Student: The target is a MarR family DNA-binding transcriptional regulator from Terriglobus: MFCYCAQARRLARVLTARYDMALAPADLTAAQFETLSLLQAVGTSTGRVLAERLLLSKTTLSRNVKPLIDAGLISARQGDEDARQTLYVLATKGRQRLAKALPLWQAAHNASLEMLGASAAPSQHALQQMTQALR

The starting binder is this nanobody, numbered sequentially along its chain: EVQLVESGGGVVQPGGSLRLSCAASGFFMYYITMSWVRQAPGKGPEWVSSISYYGGRTYYADSVKGRFTISRDNSKNTLYLQMNSLRPEDTALYYCARERFGRPNTFEKSSQGTLVTVSS

A model of the two together, with the target as the first chain:
Amino acid sequence: MFCYCAQARRLARVLTARYDMALAPADLTAAQFETLSLLQAVGTSTGRVLAERLLLSKTTLSRNVKPLIDAGLISARQGDEDARQTLYVLATKGRQRLAKALPLWQAAHNASLEMLGASAAPSQHALQQMTQALR
Amino acid sequence: EVQLVESGGGVVQPGGSLRLSCAASGFFMYYITMSWVRQAPGKGPEWVSSISYYGGRTYYADSVKGRFTISRDNSKNTLYLQMNSLRPEDTALYYCARERFGRPNTFEKSSQGTLVTVSS
């Protein structure tokens, strides 16, 4: 019997290894690149929203964001309207790190498209559809 | 640098169709909700349609429901609005907007937009 979970976990390990290696010259993991890219896309964000979009628990998000704050890539502050909220924003150093990482990411992305060939577009659509349908 | 560039506007007769495009650069569109907003001459901005992150659910203002279709192609980082059965009251400057958290009223215009004129 085909197990979606086992196959997805295997694919995630393959892709993570490839993108971690590609991003290493910029001192980012694939997960860190995703977090910074999300912040670049949304601007300022709460921890709740980031966790929701990254499909992480609040505890996992907090653990993942801490090294990025310590490295000065993300800034955190109290919310203007709710002081219990922490707002995260991409710092200048984070924007610079992401700019360095983007061509490295692009090279890995293009290599993956080439290796997948005609399968690239259908695979992307299937992954997107499964993530949406099963969450 | 984050950029949004709209295209596809023009002059069309009532009942006609147009397809608008919004090409995004400097961020990955699939992480966020994208919207179309329009502004008629002398009026404030009016929300038209949204498509949620990860290619999710679509939402429409009552005034366009059934006539307009929002979509996106994440591989091209491009948002679309298919406008059918156009009416003179659809005449407006149309622009796309990305969601922003921590900023209420996320209809912030960050691009020039594309003009749609519906007239005989």
């Amino acid at each position: 019997m085909f197990c979606y979970c086992a196959q997805a976990r295997r694919l995630a390990r393959v892709l993570t290894a490839r993108y971690d290696m590609a991003l290493a010259p910029a001192d980012l993991t694939a997960a860190q690149f995703e977090t910074l890219s999300l912040l670049q896309a949304v601007g300022t964000s709460t921890g709740r929203v980031l966790a929701e979009r990254l499909l992480l628990s609040k505890t996992t998000l907090s653990r993942n964001v801490k090294p990025l704050i310590d490295a000065g890539l993300i800034s955190a502050r109290q919310g203007d309207e709710d002081a219990r909220q922490t707002l995260y924003v991409l710092a200048t150093k984070g924007r610079q790190r992401l700019a360095k990482a983007l061509p490295l990411w692009q090279a890995a992305h293009n290599a993956s498209l080439e290796m997948l060939g005609a399968s690239a577009a259908p695979s992307q659509h299937a992954l997107q559809q499964m993530t949406q349908a099963l969450r | 640098e984050v950029q949004l560039v709209e295209s596809g506007g023009g002059v069309v007769q009532p009942g006609g169709s147009l397809r608008l495009s919004c090409a995004a650069s400097g961020f990955f569109m699939y992480y966020i909700t994208m919207s179309w907003v329009r502004q008629a001459p002398g009026k404030g901005p009016e929300w038209v349609s949204s498509i949620s992150y990860y290619g999710g659910r679509t939402y429409y203002a009552d005034s366009v429901k059934g006539r307009f279709t929002i979509s996106r192609d994440n591989s091209k980082n491009t948002l679309y609005l298919q406008m059918n059965s156009l009416r003179p009251e659809d005449t407006a400057l149309y622009y796309c907007a990305r969601e922003r958290f921590g900023r209420p009223n996320t209809f912030e215009k960050s691009s020039q937009g594309t003009l749609v004129t519906v007239s005989s």

How does it sit?

Tutor: Every structure and binding effect here is computed, not measured. The binder's Phe27, Phe28, Tyr31 and Ile32 cover the target helix from Phe33 to Val42, and its Arg98 hydrogen-bonds to the backbone of target Ala41. Target Arg53 forms a salt bridge with binder Glu99 and touches binder Tyr53, Tyr54 and Phe101. This is our first baseline, the best design so far, on which each round builds.

Student: Judge Gly55Thr + Phe101Tyr: does predicted binding drop?

Tutor: No, it holds steady. Tyr101 trades the target's Val42, Val49 and Arg53 surfaces for Thr44 and a backbone hydrogen bond with Val42, while Thr55 settles against target Gln132. Gains and losses may cancel, and the baseline stays.

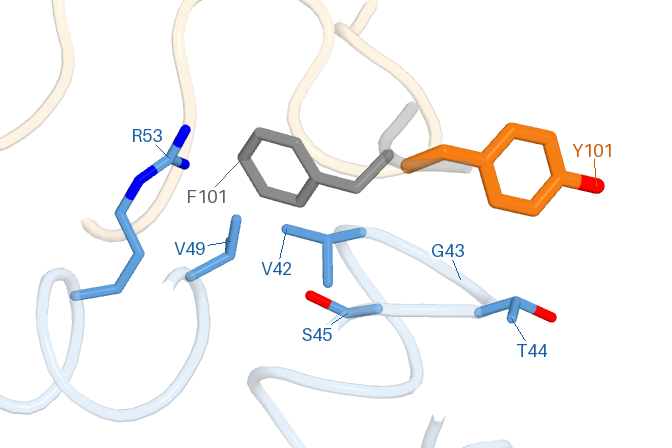
Phe101Tyr near target Val42, Thr44 and Arg53, with the old side chain gray, the new one orange and target residues blue. The close-ups each come from a single predicted structure, whose polar contacts are dashed; the description keeps to bonds found in a majority of the models.

Student: What's the predicted effect of Phe28Tyr + Tyr54Val?

Tutor: Negative. Phe28 nestles against target Phe33, Ser37 and Trp105, whereas Tyr28 only grazes the target, perhaps because its hydroxyl suits that largely nonpolar patch poorly. Val54 finds target Leu55 and Arg135 but loses the hydrogen bond to target Arg53's backbone, so either mutation could be responsible.

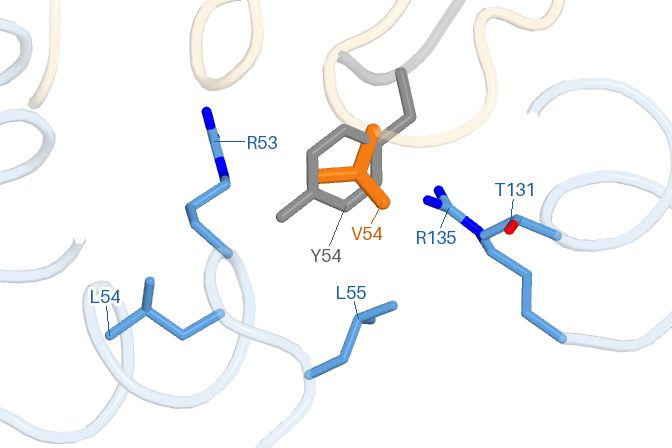
Tyr54Val beside target Arg53, Leu55 and Arg135.

Student: Identify the impact of Arg98His + Glu99Phe on modelled binding strength.

Tutor: It decreases. The mutations remove the side chains that bond to target Ala41 and Arg53, a plausible cost. The variant's placement is too uncertain to say what the replacements touch.

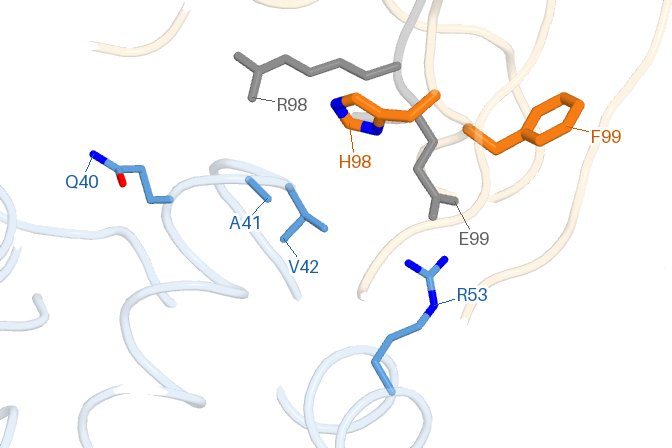
Arg98His + Glu99Phe with target Ala41, Val42 and Arg53.

Student: Is Tyr53Arg + Arg98Gln predicted to improve on the baseline?

Tutor: No, a step backward. Gln98 keeps the bond to target Ala41, but the binder's new arginine puts positive charge beside target Arg53 and Arg135, where tyrosine is neutral. Repulsion is a likely contributor.

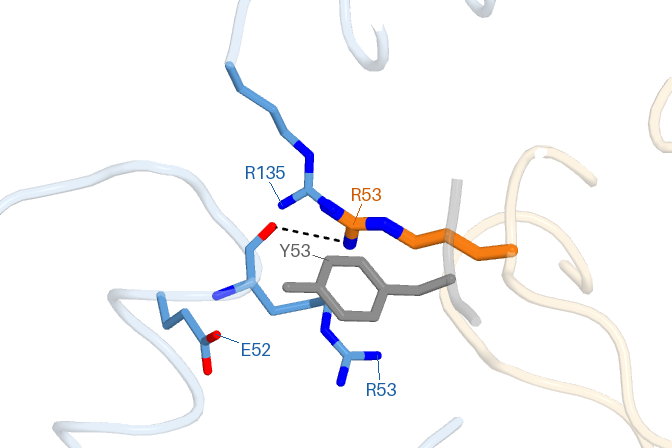
Tyr53Arg facing target Glu52, Arg53 and Arg135.

Student: Up, down or flat: predicted binding after Phe101Leu + Gly102Tyr?

Tutor: Up, and this becomes the baseline. Leu101 keeps phenylalanine's partners and adds target Ser45. Where glycine has no lasting contact, Tyr102 lies against target Thr44, Asp80 and Leu87 and hydrogen-bonds to Asp80's backbone. Binder Arg103 also pairs with that aspartate. The wider interface probably helps, though neither mutation is tested alone.

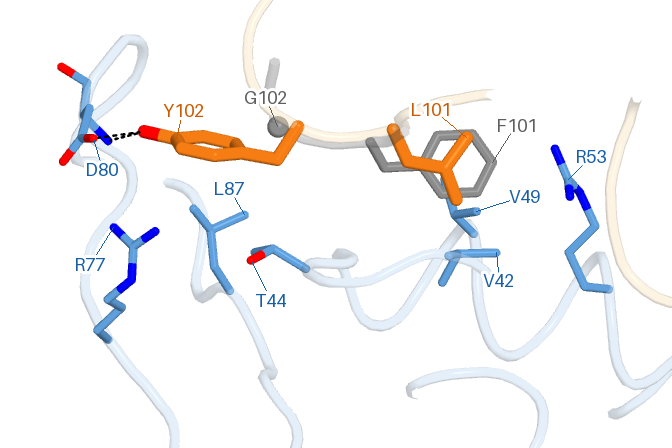
Phe101Leu + Gly102Tyr among target Val42, Thr44, Asp80 and Leu87.

Student: Judge Tyr54Asp + Asn105Thr: does computed binding drop?

Tutor: No, it stays about level, so neither is kept. Asp54 gives up the bond to target Arg53's backbone and only brushes target Gln132 and Arg135. A new bond from binder Tyr53 to target Glu52 may compensate. Position 105 has no stable partner either way.

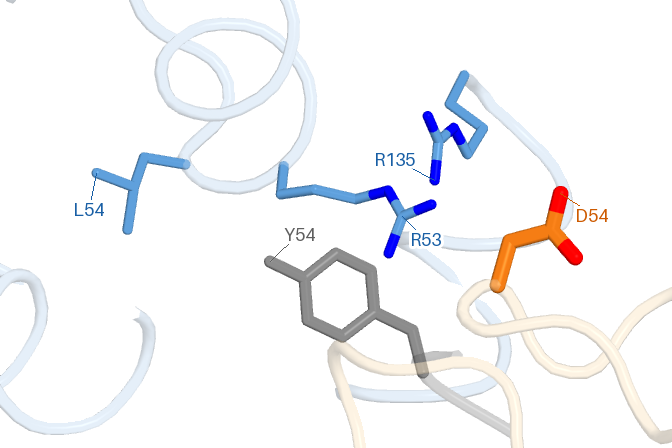
Tyr54Asp near target Arg53, Leu54 and Arg135.

Student: What's the expected effect of Tyr53Arg + Arg98His?

Tutor: Negative, strongly so. The new arginine again crowds the like charges of target Arg53 and Arg135. His98, unlike the earlier glutamine, also loses the bond to target Ala41, which may deepen the fall, although the baselines differ.

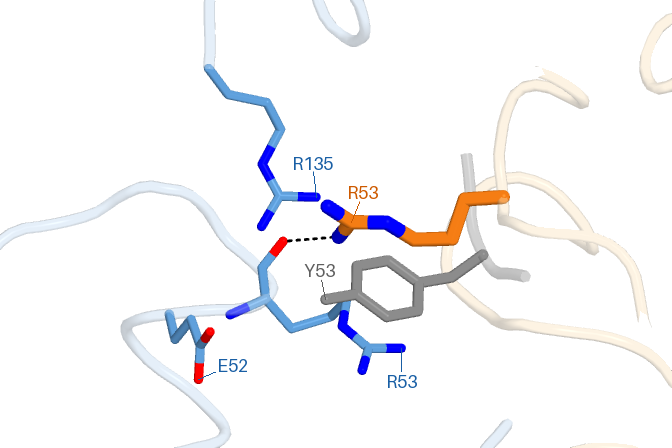
Tyr53Arg alongside target Glu52, Arg53 and Arg135.

Student: Identify the impact of Gly26Lys + Tyr102Ile on predicted binding strength.

Tutor: It is essentially unaffected, and the baseline stands. Position 26 skims target Gln40 before and after. Ile102 retains only target Thr44, and binder Arg103 loses its salt bridge. The contacts don't explain why that costs so little.

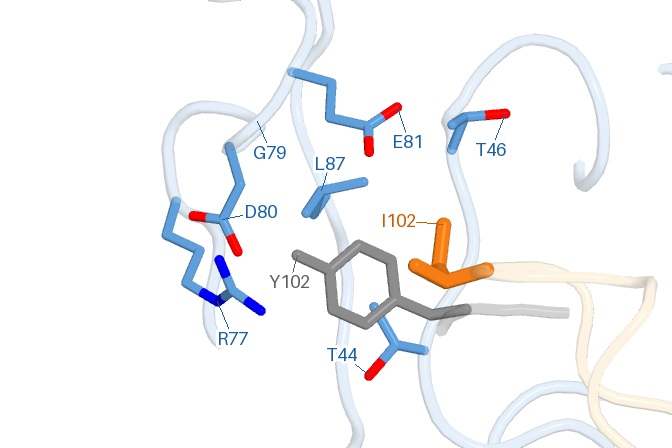
Tyr102Ile near target Thr44, Asp80 and Leu87.

Student: Is Phe27Leu + Tyr31Leu a predicted improvement?

Tutor: Yes, an improvement, and both carry forward. Leu27 rests on target Ala41 as phenylalanine does. Leu31 keeps target Leu38 and gains Ser37, giving up Glu34 and a backbone bond to the target's Arg53. Smaller nonpolar side chains may fit this helix better, but the contacts show no obvious gain.

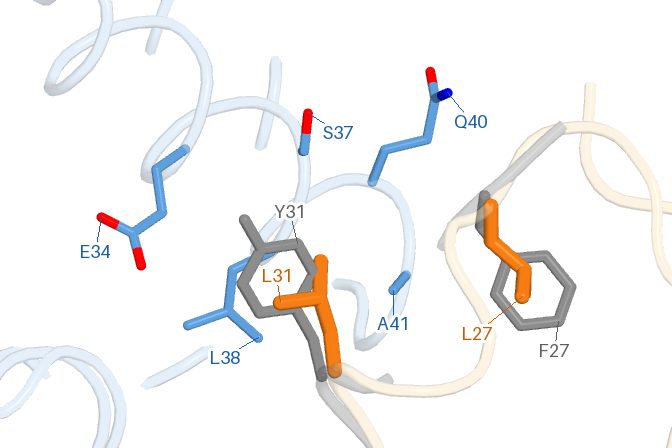
Phe27Leu + Tyr31Leu along target Glu34, Ser37, Leu38 and Ala41.

Student: Up, down or flat: modelled binding after Tyr54Arg + Glu99Thr?

Tutor: Down, by a lot. Thr99 loses the salt bridge to target Arg53. Arg54, replacing a loosely engaged tyrosine, pairs with target Glu52 but sits near positive Arg135. The lost bridge and that repulsion probably outweigh the new pairing.

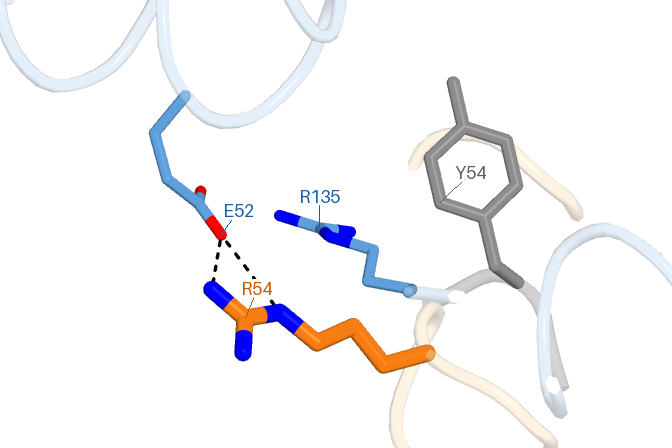
Tyr54Arg near target Glu52 and Arg135, with the old binder laid onto the new pose.

Student: Judge Tyr54Asp + Leu101Phe: does predicted binding drop?

Tutor: No, it climbs, giving a new baseline. This time Asp54 forms a salt bridge with target Arg135. Phe101 keeps leucine's contacts, adding target Leu38 and a backbone hydrogen bond with Val42. Since the earlier round with Tyr54Asp is level, any benefit from it may depend on its surroundings.

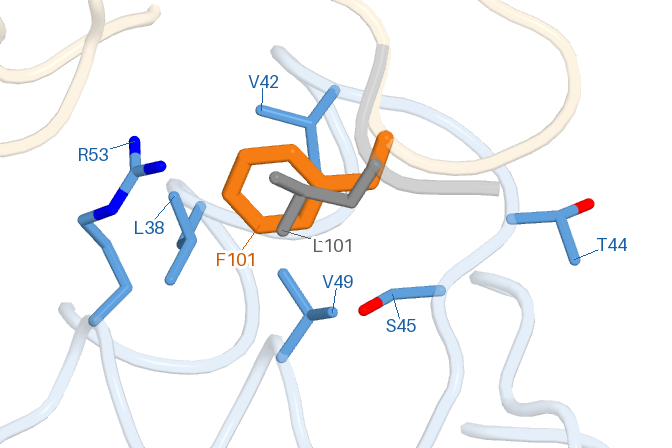
Leu101Phe among target Leu38, Val42, Val49 and Arg53.

Student: What's the computed effect of Tyr53Gly + Tyr102Asp?

Tutor: Negative, and heavily. Gly53 has no side chain to replace tyrosine's hold on target Arg53 and Arg135. Asp102 touches target Gly43 and bonds to Thr44 but loses Leu87 and Asp80. Both missing rings could matter.

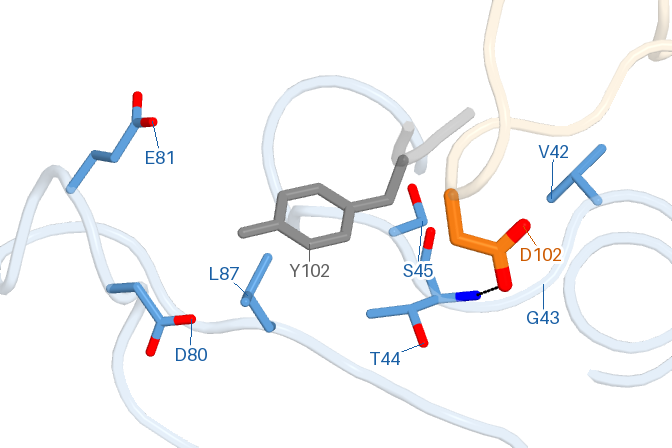
Tyr102Asp beside target Gly43, Thr44, Asp80 and Leu87.

Student: Identify the impact of Thr33Asp + Phe101Gly on expected binding strength.

Tutor: It decreases. Asp33 turns a faint contact with target Arg53 into a salt bridge. Gly101 makes backbone hydrogen bonds but vacates the space against target Leu38, Val42 and Val49, and losing that nonpolar contact seems the larger effect.

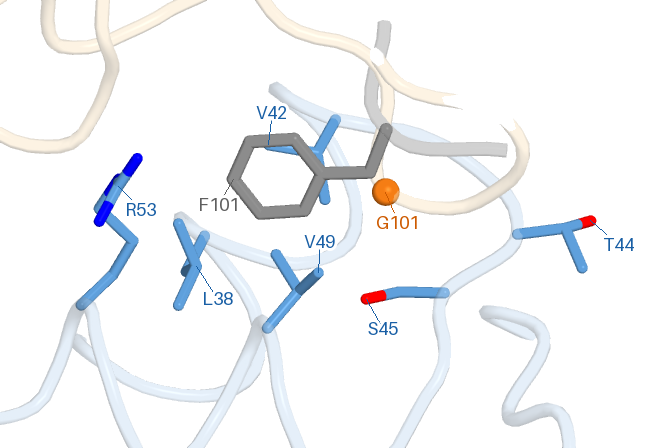
Phe101Gly with target Leu38, Val42, Ser45 and Val49.

Student: Is Phe28Ser + Phe101Leu predicted to beat the baseline?

Tutor: No, a large step backward. Ser28 lets go of target Phe33, Glu34, Ser37 and Trp105, while Leu101 loses target Leu38, Arg53 and the backbone bond with Val42. Leucine serves in earlier baselines, so suspicion falls more on the serine, without proof.

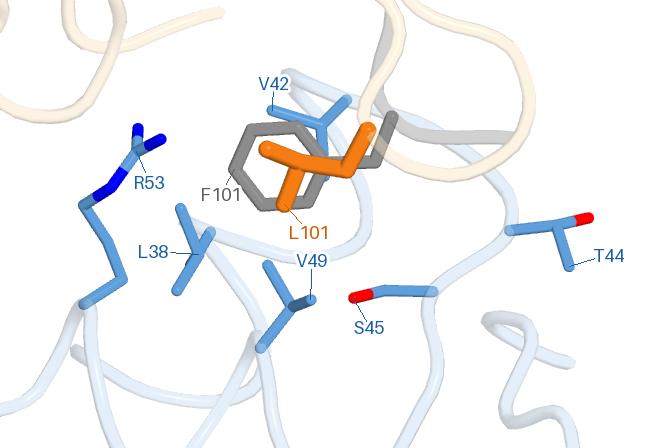
Phe101Leu near target Leu38, Val42, Val49 and Arg53.

Student: Up, down or flat: computed binding after Arg98Gly + Arg100Lys?

Tutor: Flat, so the baseline remains. Gly98 loses its hold on target Ala41, but Lys100, like arginine, bonds to that residue's backbone and leans on target Val42. Arg98 appears dispensable here, perhaps because position 100 covers the same spot.

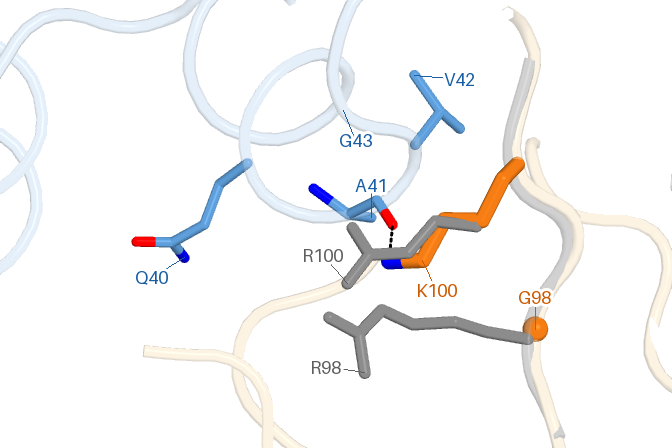
Arg98Gly + Arg100Lys by target Ala41 and Val42.

Student: Judge Arg100Leu + Tyr102His: does modelled binding drop?

Tutor: Yes, it drops. Leu100 still touches target Val42, but its side chain cannot hydrogen-bond to Ala41. His102 keeps target Thr44 while losing Leu87 and Asp80, and binder Arg103's salt bridge goes too. Either mutation could account for it.

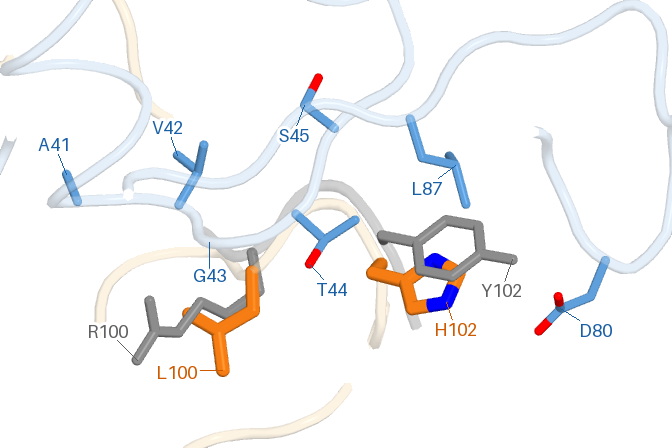
Arg100Leu + Tyr102His near target Ala41, Thr44, Asp80 and Leu87.

Student: What's the predicted effect of Glu99Leu + Tyr102Phe?

Tutor: Negative, by a wide margin. Uncharged Leu99 cannot pair with target Arg53. Phe102 still lies on target Thr44 and Leu87 but loses the hydrogen bonds with Thr44 and Asp80. Every round replacing Glu99 fares worse, suggesting its charge matters, though it never changes alone.

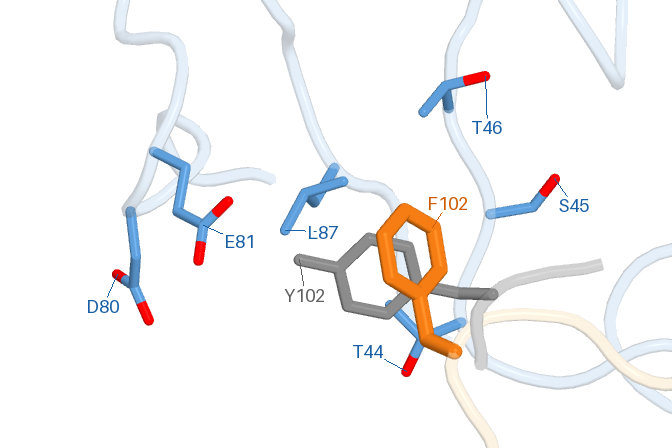
Tyr102Phe beside target Thr44, Asp80 and Leu87.

Student: Identify the impact of Tyr53Asp + Tyr102Trp on computed binding strength.

Tutor: It decreases sharply. Asp53 gains salt bridges with target Arg53 and Arg135 but loses tyrosine's broad contact with them. Trp102 keeps target Thr44 and Leu87 without the bond to Asp80. Opposite charge may be a poor substitute for the ring at 53, though tryptophan could share the blame.

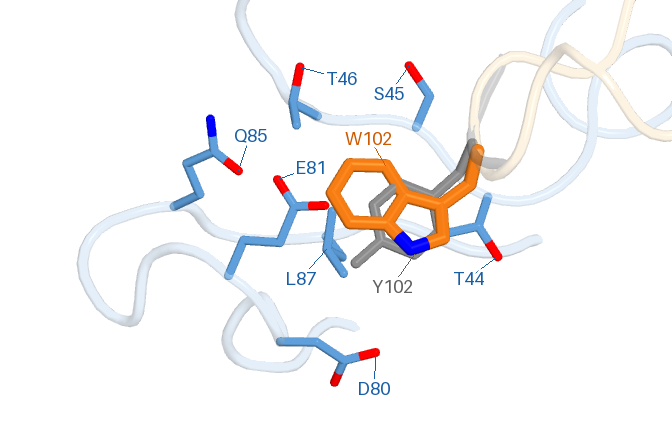
Tyr102Trp among target Thr44, Asp80 and Leu87.

Student: Which design comes out best overall?

Tutor: The one carrying Phe27Leu + Tyr31Leu + Tyr54Asp + Gly102Tyr, with position 101 back at phenylalanine. It is predicted to bind far better than the start, with a confidently modelled interface: EVQLVESGGGVVQPGGSLRLSCAASGLFMYLITMSWVRQAPGKGPEWVSSISYDGGRTYYADSVKGRFTISRDNSKNTLYLQMNSLRPEDTALYYCARERFYRPNTFEKSSQGTLVTVSS

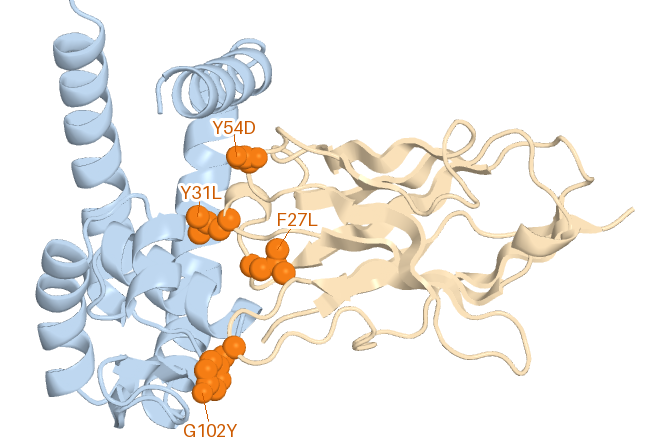
The whole final complex, target pale blue and binder pale orange, with side chains that differ from the start as orange spheres.

Student: What does this target want from a binder?

Tutor: The mutations come in pairs, so single preferences are inferences. The predictions favor nonpolar side chains along the target's helices: Phe28 against target Phe33 and Trp105, leucines at 27 and 31, and Phe101 against target Leu38, Val42 and Val49. Around target Arg53 and Arg135, they favor the binder's Tyr53 ring flanked by acidic Glu99 and Asp54. They also favor Tyr102 reaching toward target Asp80 and Leu87, though isoleucine is tolerated in one round, and arginine or lysine at 100 bonding to target Ala41.

They argue against positive charge at binder positions 53 and 54, removing the ring at 53 or the charge at 99, polar replacements at 28, and glycine at 101.